A nanobody against a helical face of a Skermania SRPBCC protein

An isoleucine on a helix of the target, an SRPBCC family protein from Skermania, lies where two loops of a nanobody meet. Around it are aromatic rings and a proline, with lysines, glutamates and a histidine along the same helical face and the target's own loops alongside. All structures and binding changes described here are computed from modelled interfaces, and none is measured.

The target sequence, which may be one domain of the protein, is: MVEIHVVEVTDAPVEIAFDYVANYENFPKFMYGMSALKPTTPDNTRGLGATFEGGMQLGPVHLKSTVETIEYEENKVLAVDSIKGFDVDMKFKFTPVDEHHAEVDAYVTYRLPGGIAGKALGKTIEPFVKIAVKYSTHELKKQIAEQYEQRKAG

The starting nanobody, the binder, is: QVQLVESGGGLVQAGDSLRLSCAASGRTSDDDADGWFRQALGKEREFVAVIIWKFDFTYYTDSVKGRFTISRDNAKNTVYLQMNSLKPEDTAVYYCARGRLRPGFNFIDSSEYDYWGQGTQVTVSS

Predicted starting complex, target first:
Amino acid sequence: MVEIHVVEVTDAPVEIAFDYVANYENFPKFMYGMSALKPTTPDNTRGLGATFEGGMQLGPVHLKSTVETIEYEENKVLAVDSIKGFDVDMKFKFTPVDEHHAEVDAYVTYRLPGGIAGKALGKTIEPFVKIAVKYSTHELKKQIAEQYEQRKAG
Amino acid sequence: QVQLVESGGGLVQAGDSLRLSCAASGRTSDDDADGWFRQALGKEREFVAVIIWKFDFTYYTDSVKGRFTISRDNAKNTVYLQMNSLKPEDTAVYYCARGRLRPGFNFIDSSEYDYWGQGTQVTVSS
Repeated sequence: MVEIHVVEVTDAPVEIAFDYVANYENFPKFMYGMSALKPTTPDNTRGLGATFEGGMQLGPVHLKSTVETIEYEENKVLAVDSIKGFDVDMKFKFTPVDEHHAEVDAYVTYRLPGGIAGKALGKTIEPFVKIAVKYSTHELKKQIAEQYEQRKAG
Repeated sequence: QVQLVESGGGLVQAGDSLRLSCAASGRTSDDDADGWFRQALGKEREFVAVIIWKFDFTYYTDSVKGRFTISRDNAKNTVYLQMNSLKPEDTAVYYCARGRLRPGFNFIDSSEYDYWGQGTQVTVSS
């Protein structure tokens, strides 16, 4: 089991930061190597029970998962757990800092298959997970700030 | 177009240090990925190190971790590889390469890099 925790203060109010992350169409914009998410619950793409298929390219490895939103509280928390494919969970927690800033805590947990195949997979993806974390953190902050600026102008 | 020219190679003894330089000419970009690869006689080209300047990201192959350091001087458009505690198994032709960071970029795969230098020989004697 690999656990990743990233904390970032965004240049936007909490409702803007939350709204950005809660929109599934934005994930490929900031998550390095991620393909477009495909809703598998088309009548519910936002909130508890919303389910998506997605994939991520990590160097030579392409990982696929179906994830379900298992925790959703407006402007506070959004969490997804995998229900098929690669075993991955993601949780985003949102905390107001002030009128123009919000803290985002991102938790990512993934589990490798057992045995020799799982060890090989873990070693292969590890360097690409490192670049994915740095890239995705940078882009998330940038994209949230840009959405805030667009809403102020429009 | 980008041209890359390596320098700083030579013959040294085990335990010595060398600093390789990769001078780039032409266009630069914030999303440049600058790598060092090496090829020992009779072997395939292998990844050594990469720097992705925009994110202050570096990565090294296991056999050089703690001994080699990659860096970039943007003002001089030059990438460096500081090689300390050299071993005979480090003997190879060293190549610098430049690619563009993009989604799914595989920085350890030499086919992902668009521009290559001519190479500089490093020989480490026992």

Residues are numbered sequentially along each chain, without an antibody numbering scheme. At the outset, the binder's CDR2 loop lies along the helix: I52 meets target I131, F55 and F57 cover the stretch from target K130 to H138, and Y59 hydrogen-bonds to target E126. From CDR3, L101 touches target Y32 and Y135, while N106, F107 and I108 gather around target F128. Each candidate is one mutation of the running best, initially this starting design, and is compared with it.

The first candidate, K54→Q in CDR2, leaves predicted affinity about the same. The lysine only grazes target H138, and the glutamine does likewise. With so little contact, the charge here seems to matter little. The starting design remains the running best.

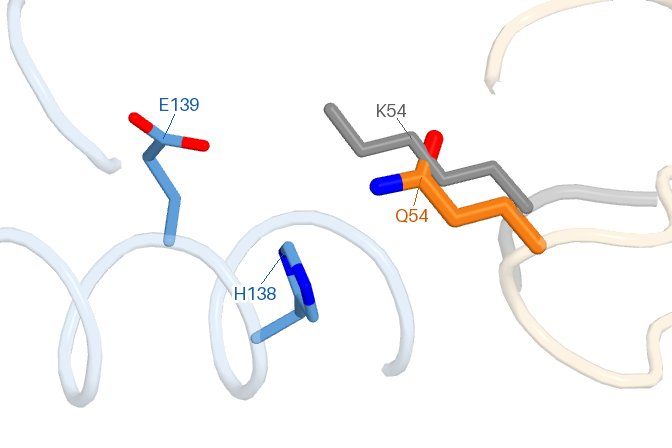
K54→Q beside target H138 and E139, with the old side chain in gray, the new one in orange and target residues in blue, as in all the close-ups. In every panel, a dashed line is a polar contact in that particular model; the text counts only contacts that most of the models share.

In CDR3, F107→Y is predicted to be very damaging. The phenylalanine rests against target P127, F128 and I131, an entirely nonpolar patch. The tyrosine version cannot be placed on the target with confidence, so its contacts are unknown. A plausible inference is that the patch has neither room nor a hydrogen-bonding partner for a hydroxyl. F107 stays.

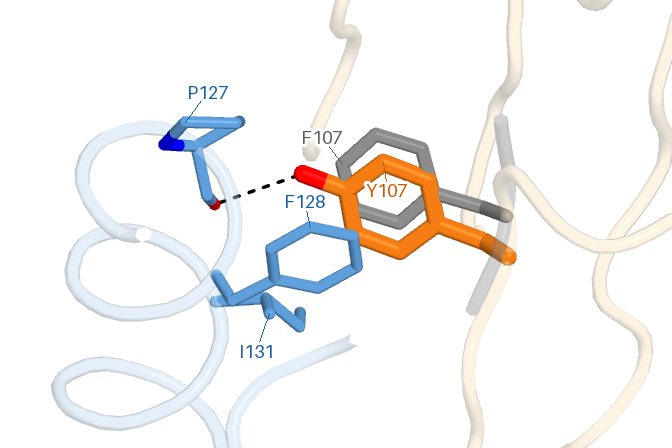
F107→Y with target P127, F128 and I131.

The predicted effect of D56→E is neutral. The aspartate has a hydrogen bond involving backbone with target K134, whereas the longer glutamate only brushes that lysine. Keeping the negative charge near the lysine may be enough, or the bond may be worth little. The running best is unchanged.

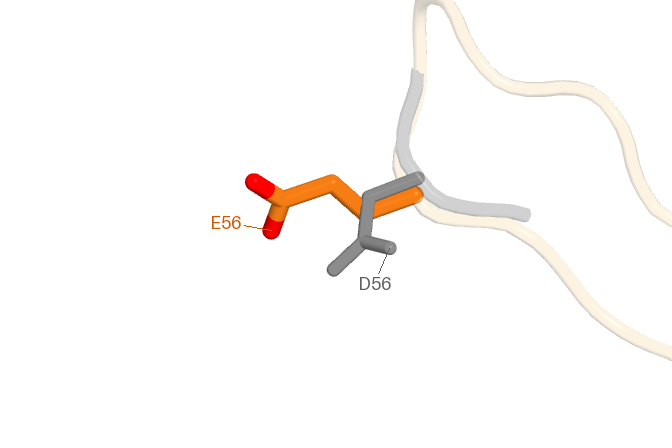
D56→E, with no target residue near enough to be drawn.

With F55→Y, the modelled interaction gets stronger. The ring still lies against target K134, Y135 and H138, and the new hydroxyl hydrogen-bonds to target E139. Elsewhere, binder Y59 gains contact with target K130, while binder L101 and R102 lose their hold on target Y32. The gain probably comes from adding a polar bond at the edge of an intact ring contact, where a carboxylate is available to accept it. This candidate becomes the running best.

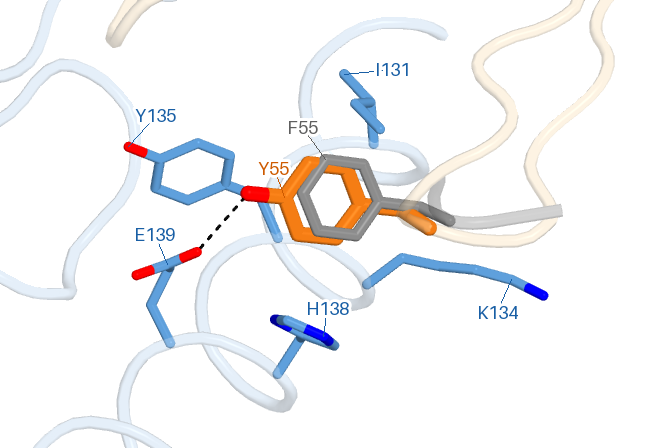
F55→Y with target I131, K134, Y135, H138 and E139.

Y55→A is predicted to destabilize the complex severely. Alanine makes only glancing contact with target I131 and K134, so both the ring's broad footprint and the bond to target E139 disappear. Binder Y59 also lets go of target E126 and K130. The binder's contacts with target Y32 return but evidently do not compensate, and the tyrosine is kept.

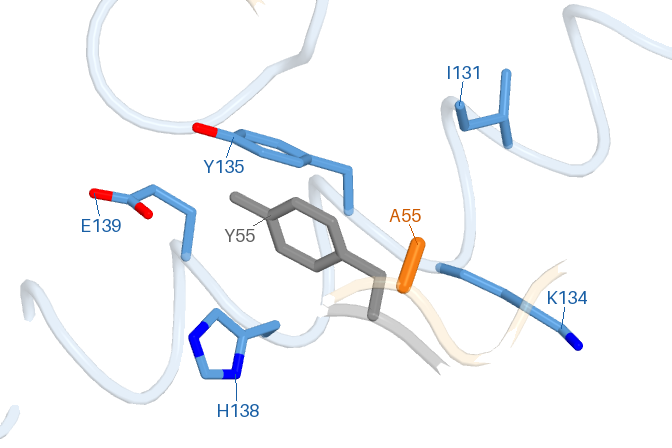
Y55→A with target I131, K134, Y135, H138 and E139.

For Y55→N, predicted affinity is much lower. No reliable binding arrangement emerges, so there are no new contacts to compare. Asparagine can donate a hydrogen bond, but it is probably too short and polar to replace a ring lying across target Y135 and H138. The mutation is dropped.

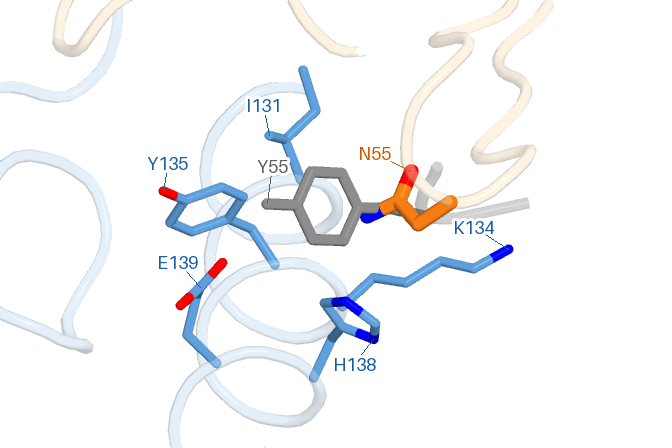
Y55→N with target I131, K134, Y135, H138 and E139.

F57→Y is predicted to be tolerated, with no clear gain. The ring keeps its contact with target K130 and I131, though not K134, and the tyrosine hydrogen-bonds to the backbone of target P127. Meanwhile, the bonds from binder Y55 to target E139 and from binder Y59 to target E126 are lost. Gains and losses appear to cancel, and the running best retains phenylalanine.

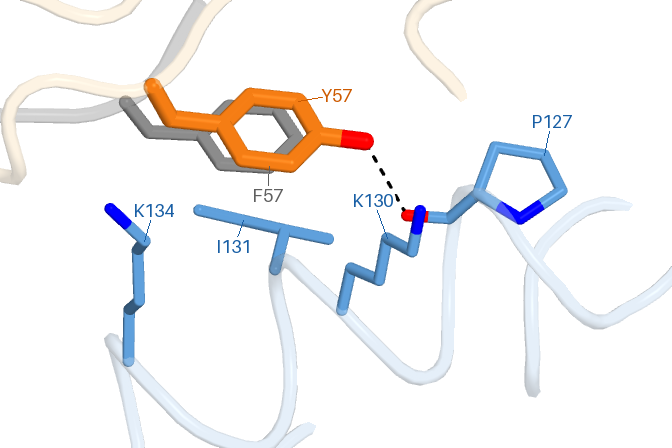
F57→Y with target P127, K130, I131 and K134.

L101→F, in CDR3, is predicted to be advantageous. In the running best, the leucine reaches only target Y135, whereas the phenylalanine spans target Y32, I131 and Y135. Binder P103 also settles against target Y135. A broad, flat ring seems to fill the space between the target's loop and helix more fully than a branched side chain does. Although framework residue K65 now comes near the like charge of target K130, the mutation is carried forward.

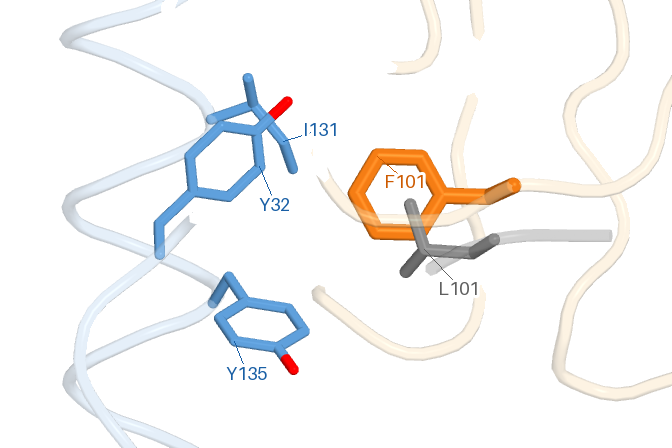
L101→F with target Y32, I131 and Y135.

The predicted effect of Y55→K is strongly negative. Lysine forms a salt bridge with target E139 and hydrogen bonds involving backbone with target H138 and K142, but it gives up the ring's contacts with target K134 and Y135. The whole binder shifts, separating its I52, D56 and F57 from target I131, K134 and K130, respectively. An attractive charge pair apparently cannot repay the loss of the ring and the original fit. Y55 stays.

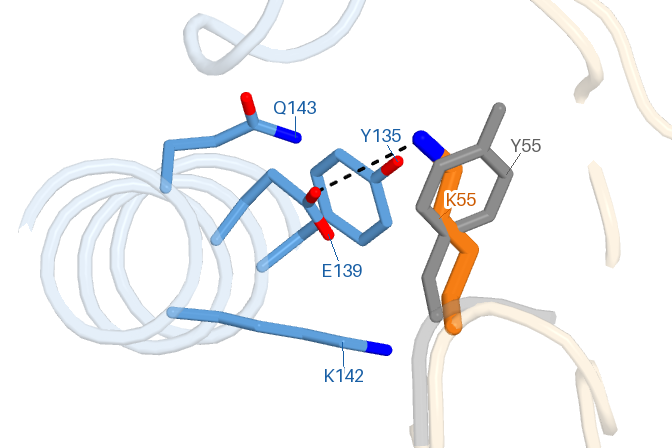
Y55→K with target Y135, E139, K142 and Q143, the old binder superimposed on the new pose.

With Y55→P, the modelled interaction gets weaker. Proline still touches target K134 and Y135 but reaches neither H138 nor E139, and binder I52 loses contact with target I131. Its compact nonpolar ring may preserve part of what the aromatic ring supplies, which would explain a milder loss than with alanine. The running best stands.

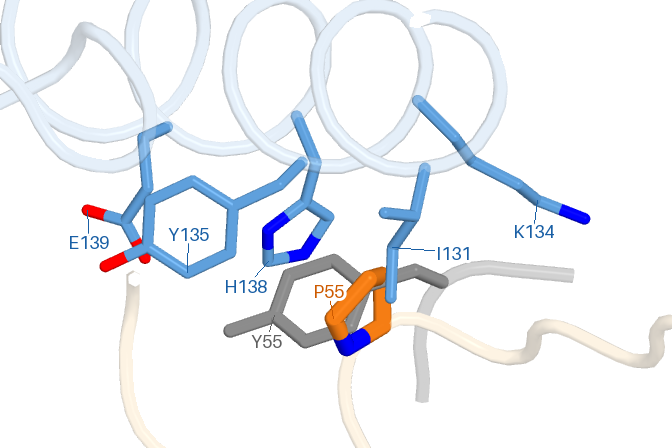
Y55→P with target I131, K134, Y135, H138 and E139.

F101→Y is predicted to be highly damaging. The tyrosine touches the same target residues, Y32, I131 and Y135, and binder Y55 even gains contact with target I131, so the contacts do not explain the result. One possibility is that the hydroxyl is shielded from water without finding a partner. Phenylalanine is retained.

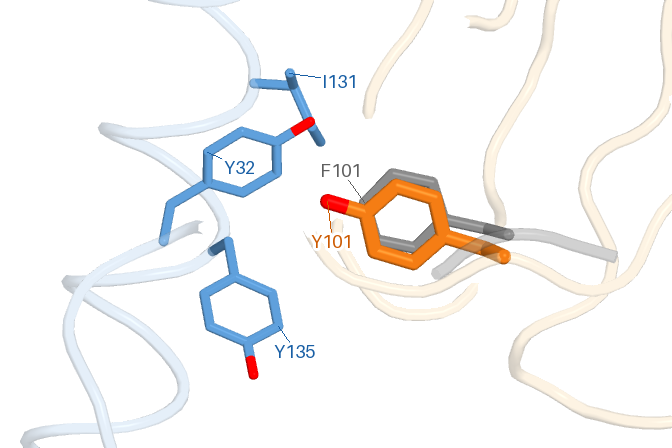
F101→Y with target Y32, I131 and Y135.

F105→N is predicted to stabilize the complex. Neither side chain does much directly: phenylalanine skims target Y32 and F128, and asparagine skims these and target G59. The differences lie mainly next door, where binder G104 gains a backbone-to-backbone hydrogen bond with target G59 and binder N106 meets target P60. Binder I52 loses contact with target I131. Replacing a bulky, underused ring may let CDR3 sit closer to the target's loop. This is the new running best.

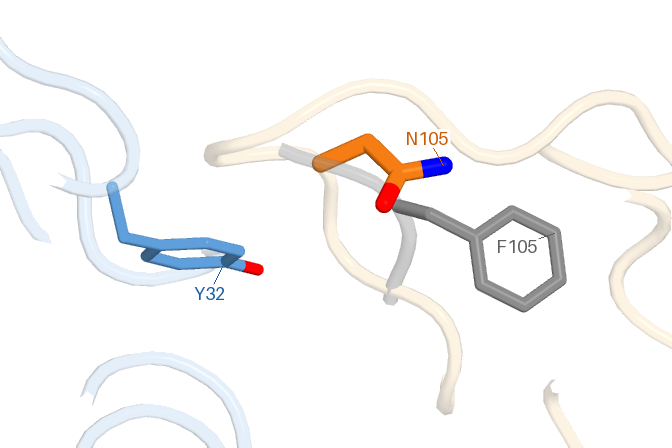
F105→N beside target Y32.

Predicted affinity is far lower with F107→L. Leucine holds on to target I131 but loses P127 and F128, and the neighbouring binder I108 also parts from target P127. New contacts from binder I52 and F57 do not make up for this. Taken with the tyrosine result, this suggests that the patch needs both the breadth of a ring and a wholly nonpolar edge. The mutation is not kept.

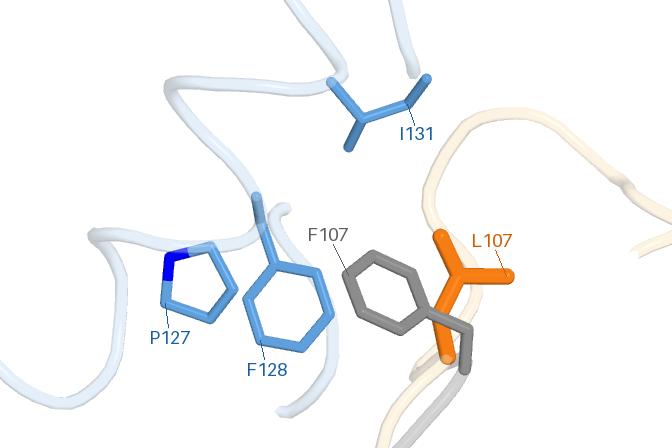
F107→L with target P127, F128 and I131.

N106→F has a large negative predicted effect. The asparagine nestles against target G59, P60 and F128, while the phenylalanine version yields no dependable model of the complex. The ring may be too bulky for this close approach, or it may disturb the shape of CDR3. Asparagine remains.

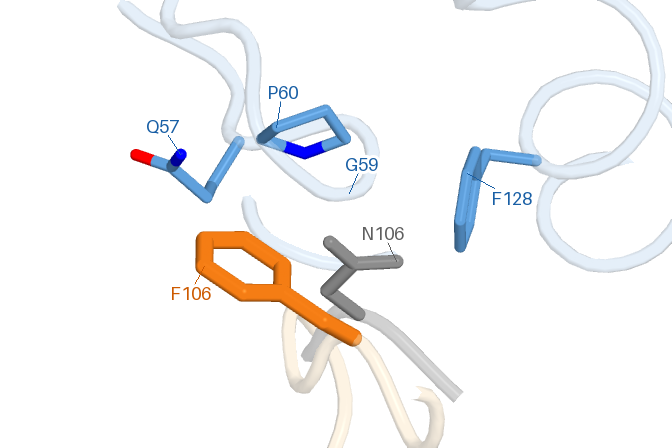
N106→F with target Q57, G59, P60 and F128.

With Y55→G, the modelled interaction gets much weaker. The tyrosine covers target Y135 and H138 and bonds to E139, but glycine makes no lasting contact with the target. The salt bridge from binder D56 to target K134 and the bond from binder Y59 to target E126 also vanish. This suggests that the ring helps seat the rest of CDR2, and the running best keeps it.

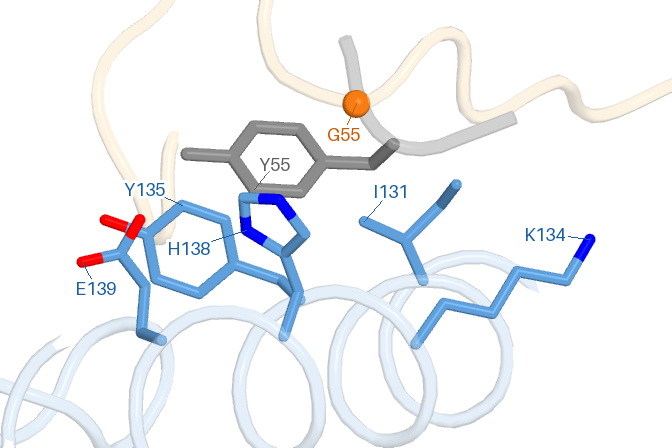
Y55→G with target I131, K134, Y135, H138 and E139.

The best design overall carries F55→Y + L101→F + F105→N. Its predicted affinity is far higher than that of the starting design, and its interface is modelled with confidence.

The final sequence is: QVQLVESGGGLVQAGDSLRLSCAASGRTSDDDADGWFRQALGKEREFVAVIIWKYDFTYYTDSVKGRFTISRDNAKNTVYLQMNSLKPEDTAVYYCARGRFRPGNNFIDSSEYDYWGQGTQVTVSS

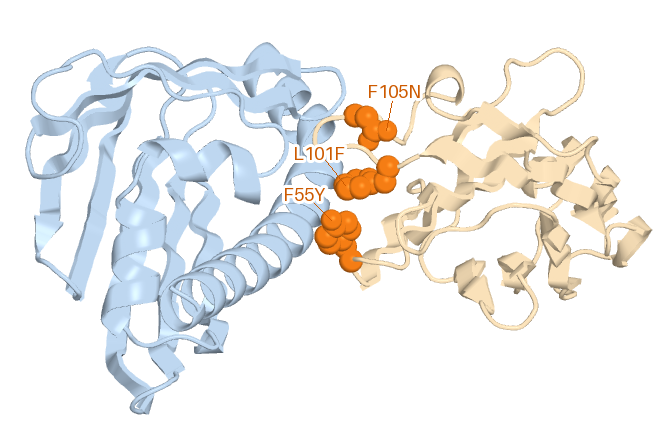
The whole final complex, with the target in pale blue, the binder in pale orange and the side chains that differ from the start as orange spheres.

On this target, the predictions favor aromatic rings matched to their surroundings. Binder position 55 does best with tyrosine, which covers target Y135 and H138 and bonds to E139. Positions 101 and 107 do best with phenylalanine, the former against target Y32, I131 and Y135, the latter against target P127, F128 and I131. Position 57 accepts either ring. Beside the target's G59 and P60, the predictions prefer asparagine to phenylalanine at binder positions 105 and 106. Binder D56 and Y59 supply supporting polar bonds to target K134 and E126, and conservative changes at binder positions 54 and 56 make little difference.

The predictions argue against small or non-aromatic residues at binder position 55, even one that offers a salt bridge, and against bulky rings where CDR3 meets the target's loop. At positions 101 and 107, they disfavor both trading the ring for leucine and adding a hydroxyl. A hydroxyl is favored where it finds a partner without costing bonds that the interface already has.